Designing a nanobody against a SleB domain cell wall hydrolase

The starting design was a nanobody (VHH) that could not be placed reliably on its target, a cell wall hydrolase SleB domain-containing protein. All structures and outcomes here were computed, not measured.

Target sequence: MLTLTIYYEAGNQPTACKALVADTVINRMAQRKLTAEQVIRQKNQFEWIPVLLKQEKPYKRYVKLIRDKNPMTKQAIGESERLAKRALKKNYVPLYSGTYFQSKSEGVPKWYANPMYCGDLVFDNSSRE

Starting binder: QVQLQESGGGLVQPGGSLRLSCAASGFTFSHYYMSWVRQAPEKGLEWVSTISYDGDTTYYKDSVKGRFTVSRDNAKNTLYLQMNSLKPEDAAQYYCARLFRFAPVYGPDGISLRGQGTQVTVSS

Structure prediction before any mutation:
């Protein structure tokens, strides 16, 4: 679940920005006392959830991506997996403490107290959410 | 209603040109990366080209690079594909597609929405 979330939310973004997406999920897990899957499945959080999970199970989607003949697809899913595994390790320390991000193309919400930019994404680098 | 509608397909001779258009409605077009994908008979869906939400960055499958040009007009909510030097291997149903957020740009697996398609036929 976390691998696919990084892939669909930031798969064409720099590695550091993919890592911040992973950290957002980790920070939500700690803040809300939920598993990664429970955080990812929260209503209206990730567009790929309601669209793709009606079609097939996440494991089947993951297998399709790792078997893709396109080397850039393989690189993107492989990097997303590496970052997901790293973020789920017991002693992992997130790069930031916030729990919100969105596309710069949608603007920066006024309630982001401390906006932090990475690629095409903006993160709220704040723990008061 | 969220919709993508392709147009501009047709029959051309090898070496000919076509310009495909895709009208978007029901969502904020300028927020999304957009792609062209195609499907030939008895083949899977094949990625052709992608353009960033602001039009500043374009990506092409190697076999169409230099022959195809993707563009967009965010004021008209329209995506374009100019296809020059068409080959028989380019014959397919061509689809306009919207990507999830910032899904990878080099494949069909990042598609959140797809139109009905327009047919391109290349024959002498």
């Amino acid at each position: 679940m976390l691998t696919l979330t990084i892939y669909y939310e930031a798969g064409n973004q720099p590695t550091a920005c993919k890592a911040l997406v992973a950290d957002t999920v980790i920070n939500r897990m700690a803040q809300r006392k939920l598993t990664a899957e429970q955080v990812i499945r929260q209503k209206n959080q990730f567009e790929w959830i309601p669209v793709l999970l009606k079609q097939e199970k996440p494991y089947k989607r993951y297998v399709k991506l790792i078997r893709d003949k396109n080397p850039m697809t393989k690189q993107a899913i492989g990097e997303s997996e590496r970052l997901a595994k790293r973020a789920l390790k017991k002693n992992y320390v997130p790069l930031y403490s916030g729990t919100y991000f969105q596309s710069k193309s949608e603007g920066v919400p006024k309630w982001y107290a401390n906006p932090m930019y990475c690629g095409d994404l903006v993160f709220d680098n704040s723990s008061r959410e | 209603q969220v919709q993508l509608q392709e147009s501009g397909g047709g029959l051309v001779q090898p070496g000919g040109s076509l310009r495909l258009s895709c009208a978007a409605s029901g969502f904020t077009f300028s927020h999304y990366y957009m792609s062209w994908v195609r499907q030939a008979p008895e083949k899977g869906l094949e990625w052709v080209s992608t353009i960033s939400y602001d039009g500043d960055t374009t990506y092409y499958k190697d076999s169409v690079k230099g022959r195809f040009t993707v563009s967009r007009d965010n004021a008209k909510n329209t995506l374009y594909l100019q296809m020059n030097s068409l080959k028989p291997e380019d014959a397919a149903q061509y689809y306009c597609a919207r990507l999830f957020r910032f899904a990878p740009v080099y494949g069909p697996d990042g598609i959140s929405l797809r139109g009905q398609g327009t047919q391109v036929t290349v024959s002498s």

Numbering runs sequentially along each chain and follows no antibody scheme. Each trial was built on, and compared with, the best design so far, called the template.

1. The binder received asparagine in place of Tyr53 in CDR2, where the tyrosine's contacts were unknown. This variant was predicted to stick to the target worse than the template and was dropped. It had no reliable pose to explain the loss.

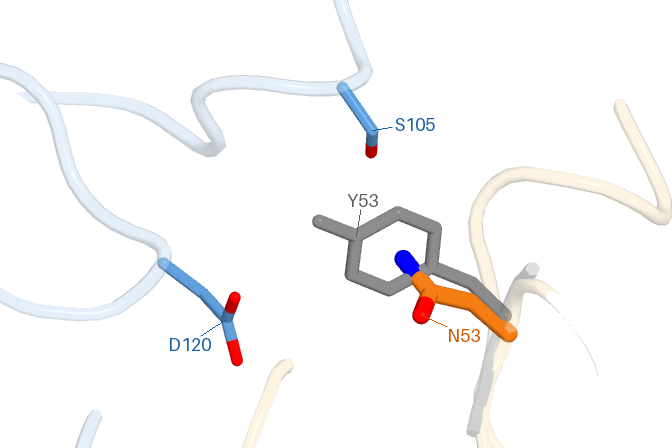
Asparagine (orange) in place of binder Tyr53 (gray), with target Ser105 and Asp120 (blue). Dashes in these pictures mark polar contacts in a single prediction; the text follows the consensus of the predictions, so the two can differ.

2. CDR3 took proline in place of Val105 and phenylalanine in place of Tyr106, neither with known partners. The pair had essentially no effect on predicted binding and was not kept. The binder's position remained uncertain.

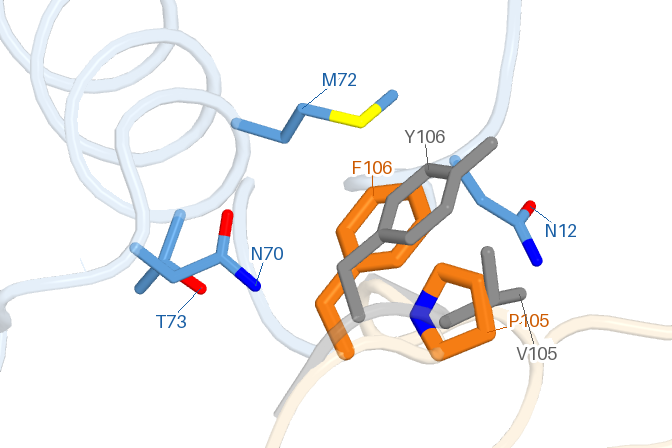
Proline and phenylalanine in place of binder Val105 and Tyr106, with target Asn12, Asn70, Met72 and Thr73.

3. This trial put tyrosine in place of Phe102 and glutamine in place of Pro104, both CDR3 residues with undefined contacts. Predicted affinity decreased relative to the template, which stayed. Both mutations added polarity, but no dependable structure showed whether that mattered.

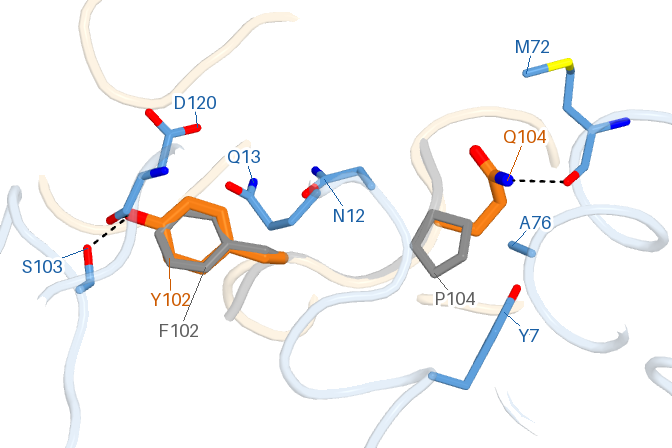
Tyrosine and glutamine in place of binder Phe102 and Pro104, with target Tyr7, Asn12, Gln13 and Asp120.

4. Consider glutamate in place of Asp54, a CDR2 residue with no established partner. Predicted affinity was lowered, and the template kept its aspartate. The same charge now sat on a longer side chain, but the complex was too uncertain to suggest a reason.

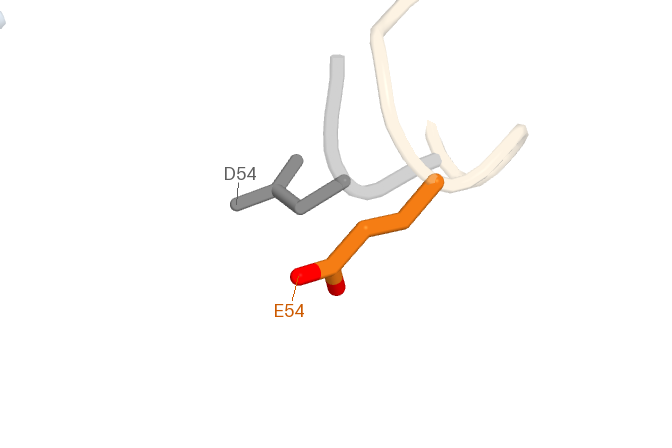
Glutamate in place of binder Asp54, with no target residue near enough to draw.

5. Next came lysine in place of Ser30 in CDR1 and arginine in place of Tyr53 in CDR2, again without known contacts. The binder bearing both was expected to stick worse than the template and was set aside. The added positive charge brought no settled pose, leaving the cause open.

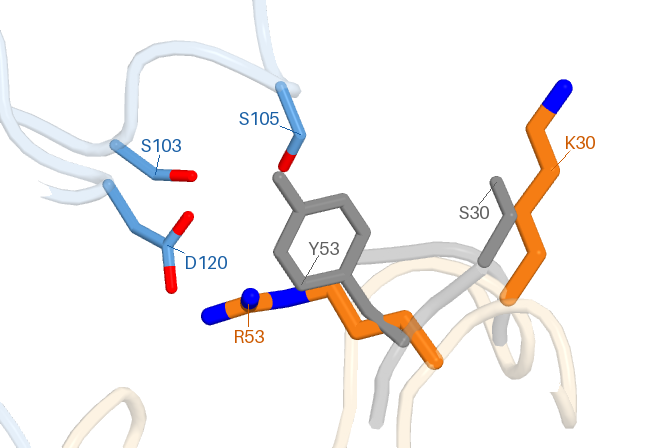
Lysine and arginine in place of binder Ser30 and Tyr53, with target Ser103, Ser105 and Asp120.

6. CDR3, still unplaced on the target, received lysine in place of Arg101 and tyrosine in place of Phe102. The predicted effect was unfavorable, so the template stood. Both mutations were conservative, and no trustworthy contacts explained their cost.

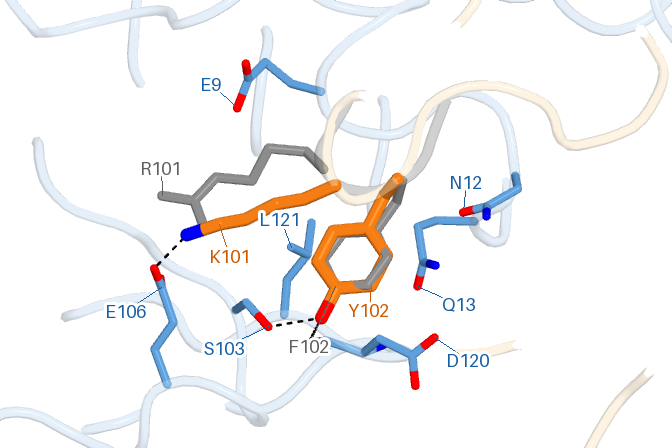
Lysine and tyrosine in place of binder Arg101 and Phe102, with target Glu9, Asn12, Glu106 and Asp120.

7. The mutation was leucine in place of Asp109 in CDR3, where the aspartate's partners were unknown. Predicted affinity increased, and this variant became the template. The binder now had a defined pose, with Leu109 lying against target Lys64 and Leu65 and its backbone hydrogen-bonding to target Tyr8 and Arg61. A hydrophobic side chain probably suited the neighboring leucine and the lysine's hydrocarbon stem better than a carboxylate, which is costly to strip of water.

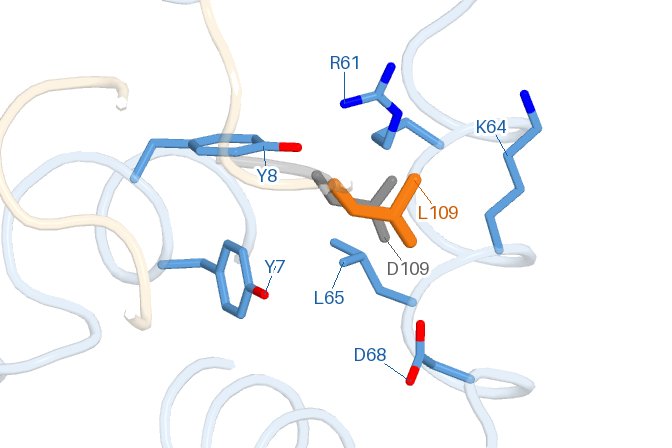
Leucine in place of binder Asp109, with target Tyr8, Arg61, Lys64 and Leu65.

8. Consider aspartate in place of Gly107, a CDR3 residue with no lasting target contact. Predicted affinity was neither raised nor lowered appreciably, and the template stayed. Asp107 hydrogen-bonded to target Tyr7, binder Phe102 and Tyr106 gained contacts, and binder Phe100 left target Glu47. The new carboxylate also lay near target Asp68, so repulsion may have offset the gains.

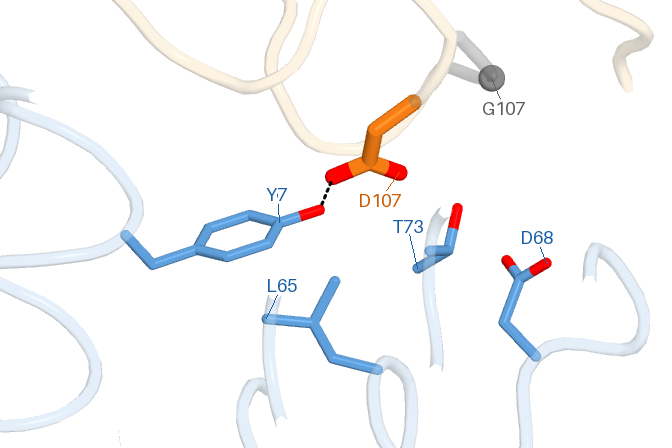
Aspartate in place of binder Gly107, with target Tyr7, Leu65, Asp68 and Thr73.

9. This trial put threonine in place of Arg101, a CDR3 residue that rested against target Glu9 and formed salt bridges with it and target Glu106. The variant was predicted to stick far worse than the template and was discarded. It lost its defined pose, probably because a short, neutral side chain could not bridge those acids.

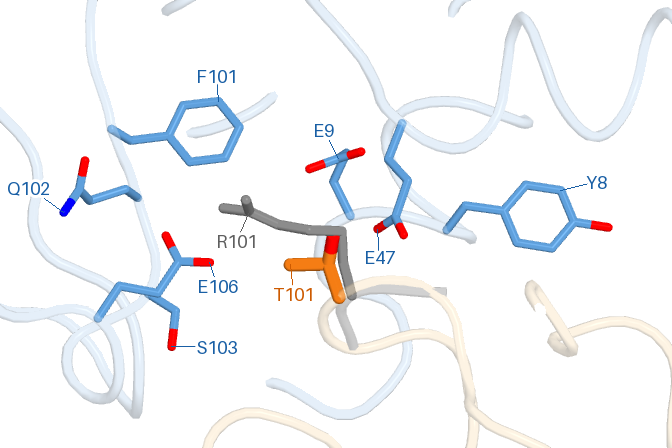
Threonine in place of binder Arg101, with target Tyr8, Glu9, Glu47 and Glu106.

10. CDR1 took threonine in place of Tyr32, which only grazed target Glu47. There was no real effect on predicted binding, and the mutation was not kept. Thr32 found no steady partner, while target Glu47 lost its salt bridge with binder Arg98 and its contact with binder Phe100. That patch apparently contributed little.

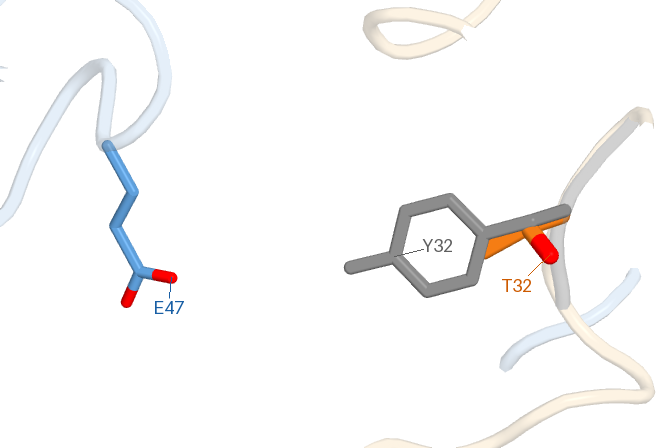
Threonine in place of binder Tyr32, with target Glu47.

11. The mutations were histidine in place of Tyr33 in CDR1 and isoleucine in place of Ser112 in CDR3. The tyrosine had hydrogen-bonded to target Asp120, and the serine had brushed target Glu47 and Val51. Predicted affinity decreased sharply, so the template stayed. The variant could not be placed reliably. Losing the tyrosine's bond or crowding from isoleucine could have been responsible, but neither mutation was tested alone.

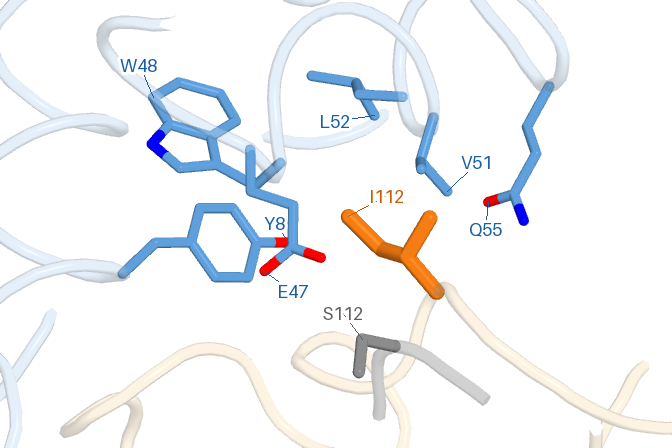
Isoleucine in place of binder Ser112, with target Glu47, Trp48, Val51 and Leu52.

12. Consider lysine in place of both binder Tyr32 and Pro104. The tyrosine had lightly touched target Glu47, while the proline nestled against target Tyr7, Gly11 and Ala76. Predicted affinity was greatly lowered, and the pair was rejected. No clear pose survived. Putting a flexible, charged residue into proline's largely nonpolar site was a plausible cause, although position 32 need not tolerate lysine as it did threonine.

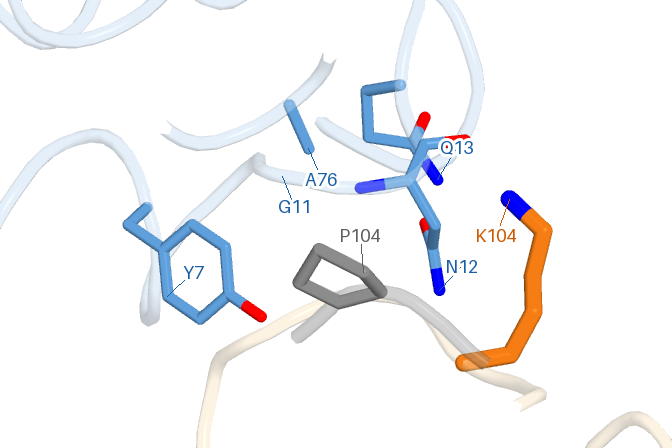
Lysine in place of binder Pro104, laid onto the earlier design's pose, with target Tyr7, Gly11 and Ala76.

13. CDR1 received tyrosine in place of His31, which lay against target Ser105 and Glu106 and hydrogen-bonded to the serine's backbone. This binder was predicted to stick about as well as the template, which was retained. Tyr31 covered the same residues and bonded to target Ser105 through its own backbone, suggesting that either ring could serve.

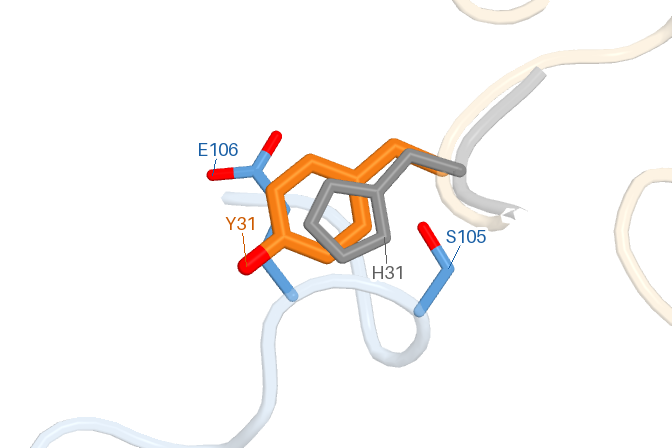
Tyrosine in place of binder His31, with target Ser105 and Glu106.

14. CDR3 took aspartate in place of both Tyr106, which leaned on target Met72, and Gly107, which had no steady partner. The predicted effect was strongly favorable, and this became the template. Asp106 sat against target Asn70 and Met72, hydrogen-bonding to the backbone of target Met72 and Thr73, to the Thr73 side chain and, through its own backbone, to Asn70. Asp107 bonded to target Tyr7 and Thr73. Binder Phe102 gained packing against target Glu9 and Asn12, while binder Leu109 lost its links to target Tyr8 and Leu65. A short carboxylate suits the exposed backbone amides at the start of a helix, so Asp106 probably capped the target helix beginning at Pro71. Since Asp107 alone had been neutral, the gain likely came from Asp106 or from the pairing.

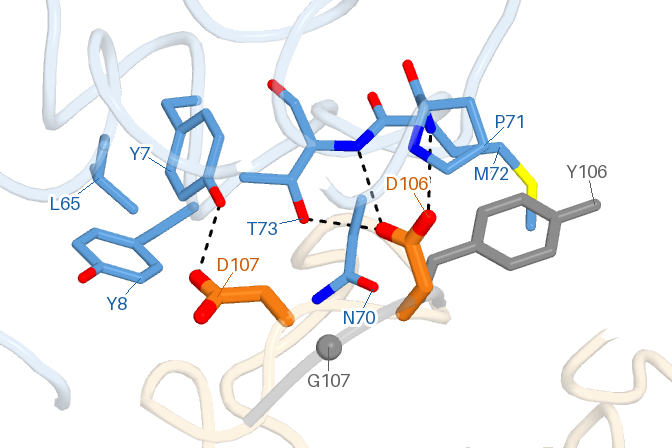
Aspartates in place of binder Tyr106 and Gly107, with target Tyr7, Asn70, Met72 and Thr73.

15. The binder received tyrosine in place of Pro104 and lysine in place of Val105. The proline had fitted against target Tyr7, Gly11, Thr73 and Ala76, and the valine against target Asn12 and Met72. Predicted affinity decreased steeply, and the template stood. The pose became uncertain, perhaps because the larger side chains did not fit or the loop needed proline's rigidity.

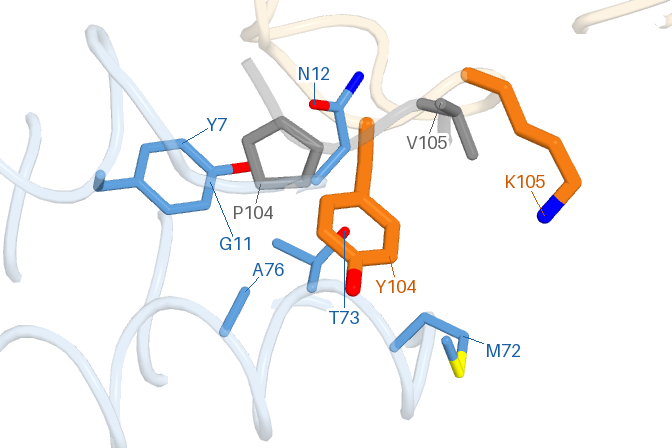
Tyrosine and lysine in place of binder Pro104 and Val105, with target Tyr7, Gly11, Asn12 and Met72.

16. Consider arginine in place of Thr57 in CDR2 and tyrosine in place of Pro108 in CDR3. The threonine had no persistent contact, and the proline just reached target Asn70. Predicted affinity was raised greatly, and both mutations entered the template. Arg57 formed a salt bridge with target Asp120, and Tyr108 hydrogen-bonded to target Asp68. Binder Phe100, Arg101 and Pro104 gained packing against target Leu52, Trp48 and Met72, respectively, while binder Tyr59 and Asp107 lost some. The longer side chains probably helped by reaching the target's acids, though their contributions could not be separated.

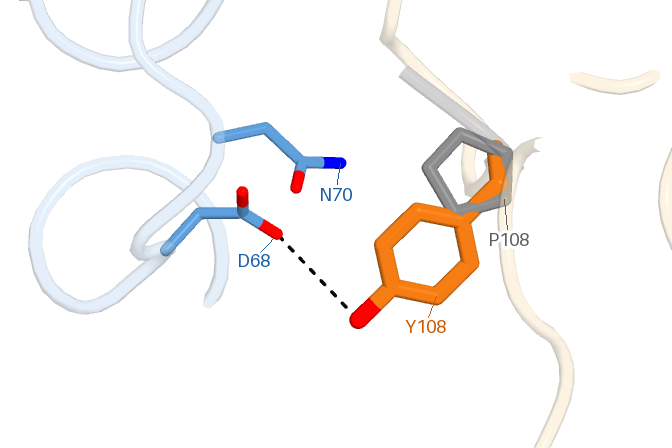
Tyrosine in place of binder Pro108, with target Asp68 and Asn70.

17. This trial put serine in place of Phe102 in CDR3. The phenylalanine had touched target Glu9, Ala10, Asn12, Gln13, Ser103, Asp120 and Leu121, and its backbone had hydrogen-bonded to that of target Tyr8, Gly11 and Asn12. The variant was predicted to stick far worse than the template and was dropped. Ser102 kept those bonds and added one to the backbone of target Glu9, but packed only against target Ala10. Binder Tyr53, Phe100 and Arg101 also lost contacts. Hydrogen bonding apparently could not replace the ring's bulk.

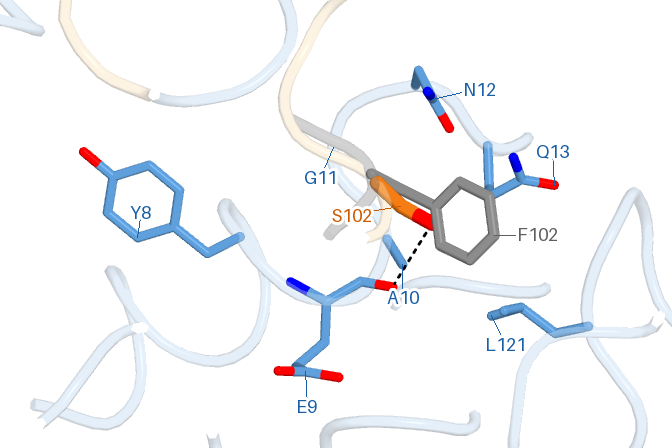
Serine in place of binder Phe102, with target Tyr8 through Gln13 and Leu121.

The best design came from trial 16 and differed from the start by Arg57, Asp106, Asp107, Tyr108 and Leu109. It was predicted to bind far better than the starting nanobody, with a confidently modelled interface.

Final binder: QVQLQESGGGLVQPGGSLRLSCAASGFTFSHYYMSWVRQAPEKGLEWVSTISYDGDRTYYKDSVKGRFTVSRDNAKNTLYLQMNSLKPEDAAQYYCARLFRFAPVDDYLGISLRGQGTQVTVSS

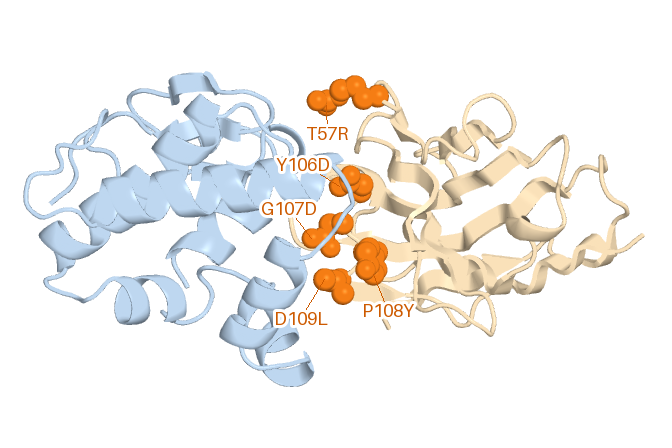
The final complex, with the target pale blue, the binder pale orange and the mutated side chains as orange spheres.

The predictions favored an interface carried mainly by CDR3. At the binder's core, that meant arginine at 101 for target Glu9 and Glu106, a large hydrophobic ring at 102, and probably compact nonpolar residues at 104 and 105. Further along, they favored leucine over aspartate at 109 and paired aspartates at 106 and 107, facing the target's helix start and Tyr7. Binder Arg57 and Tyr108, tested together, supplied partners for target Asp120 and Asp68.

Binder positions 31 and 32 tolerated tyrosine and threonine, respectively, whereas binder Tyr33 and Tyr53, both bonded to target Asp120, looked worth preserving. The changes to avoid were small polar residues at binder positions 101 and 102 and, on the weaker evidence of paired mutations, bulky or charged ones at 104 and 105.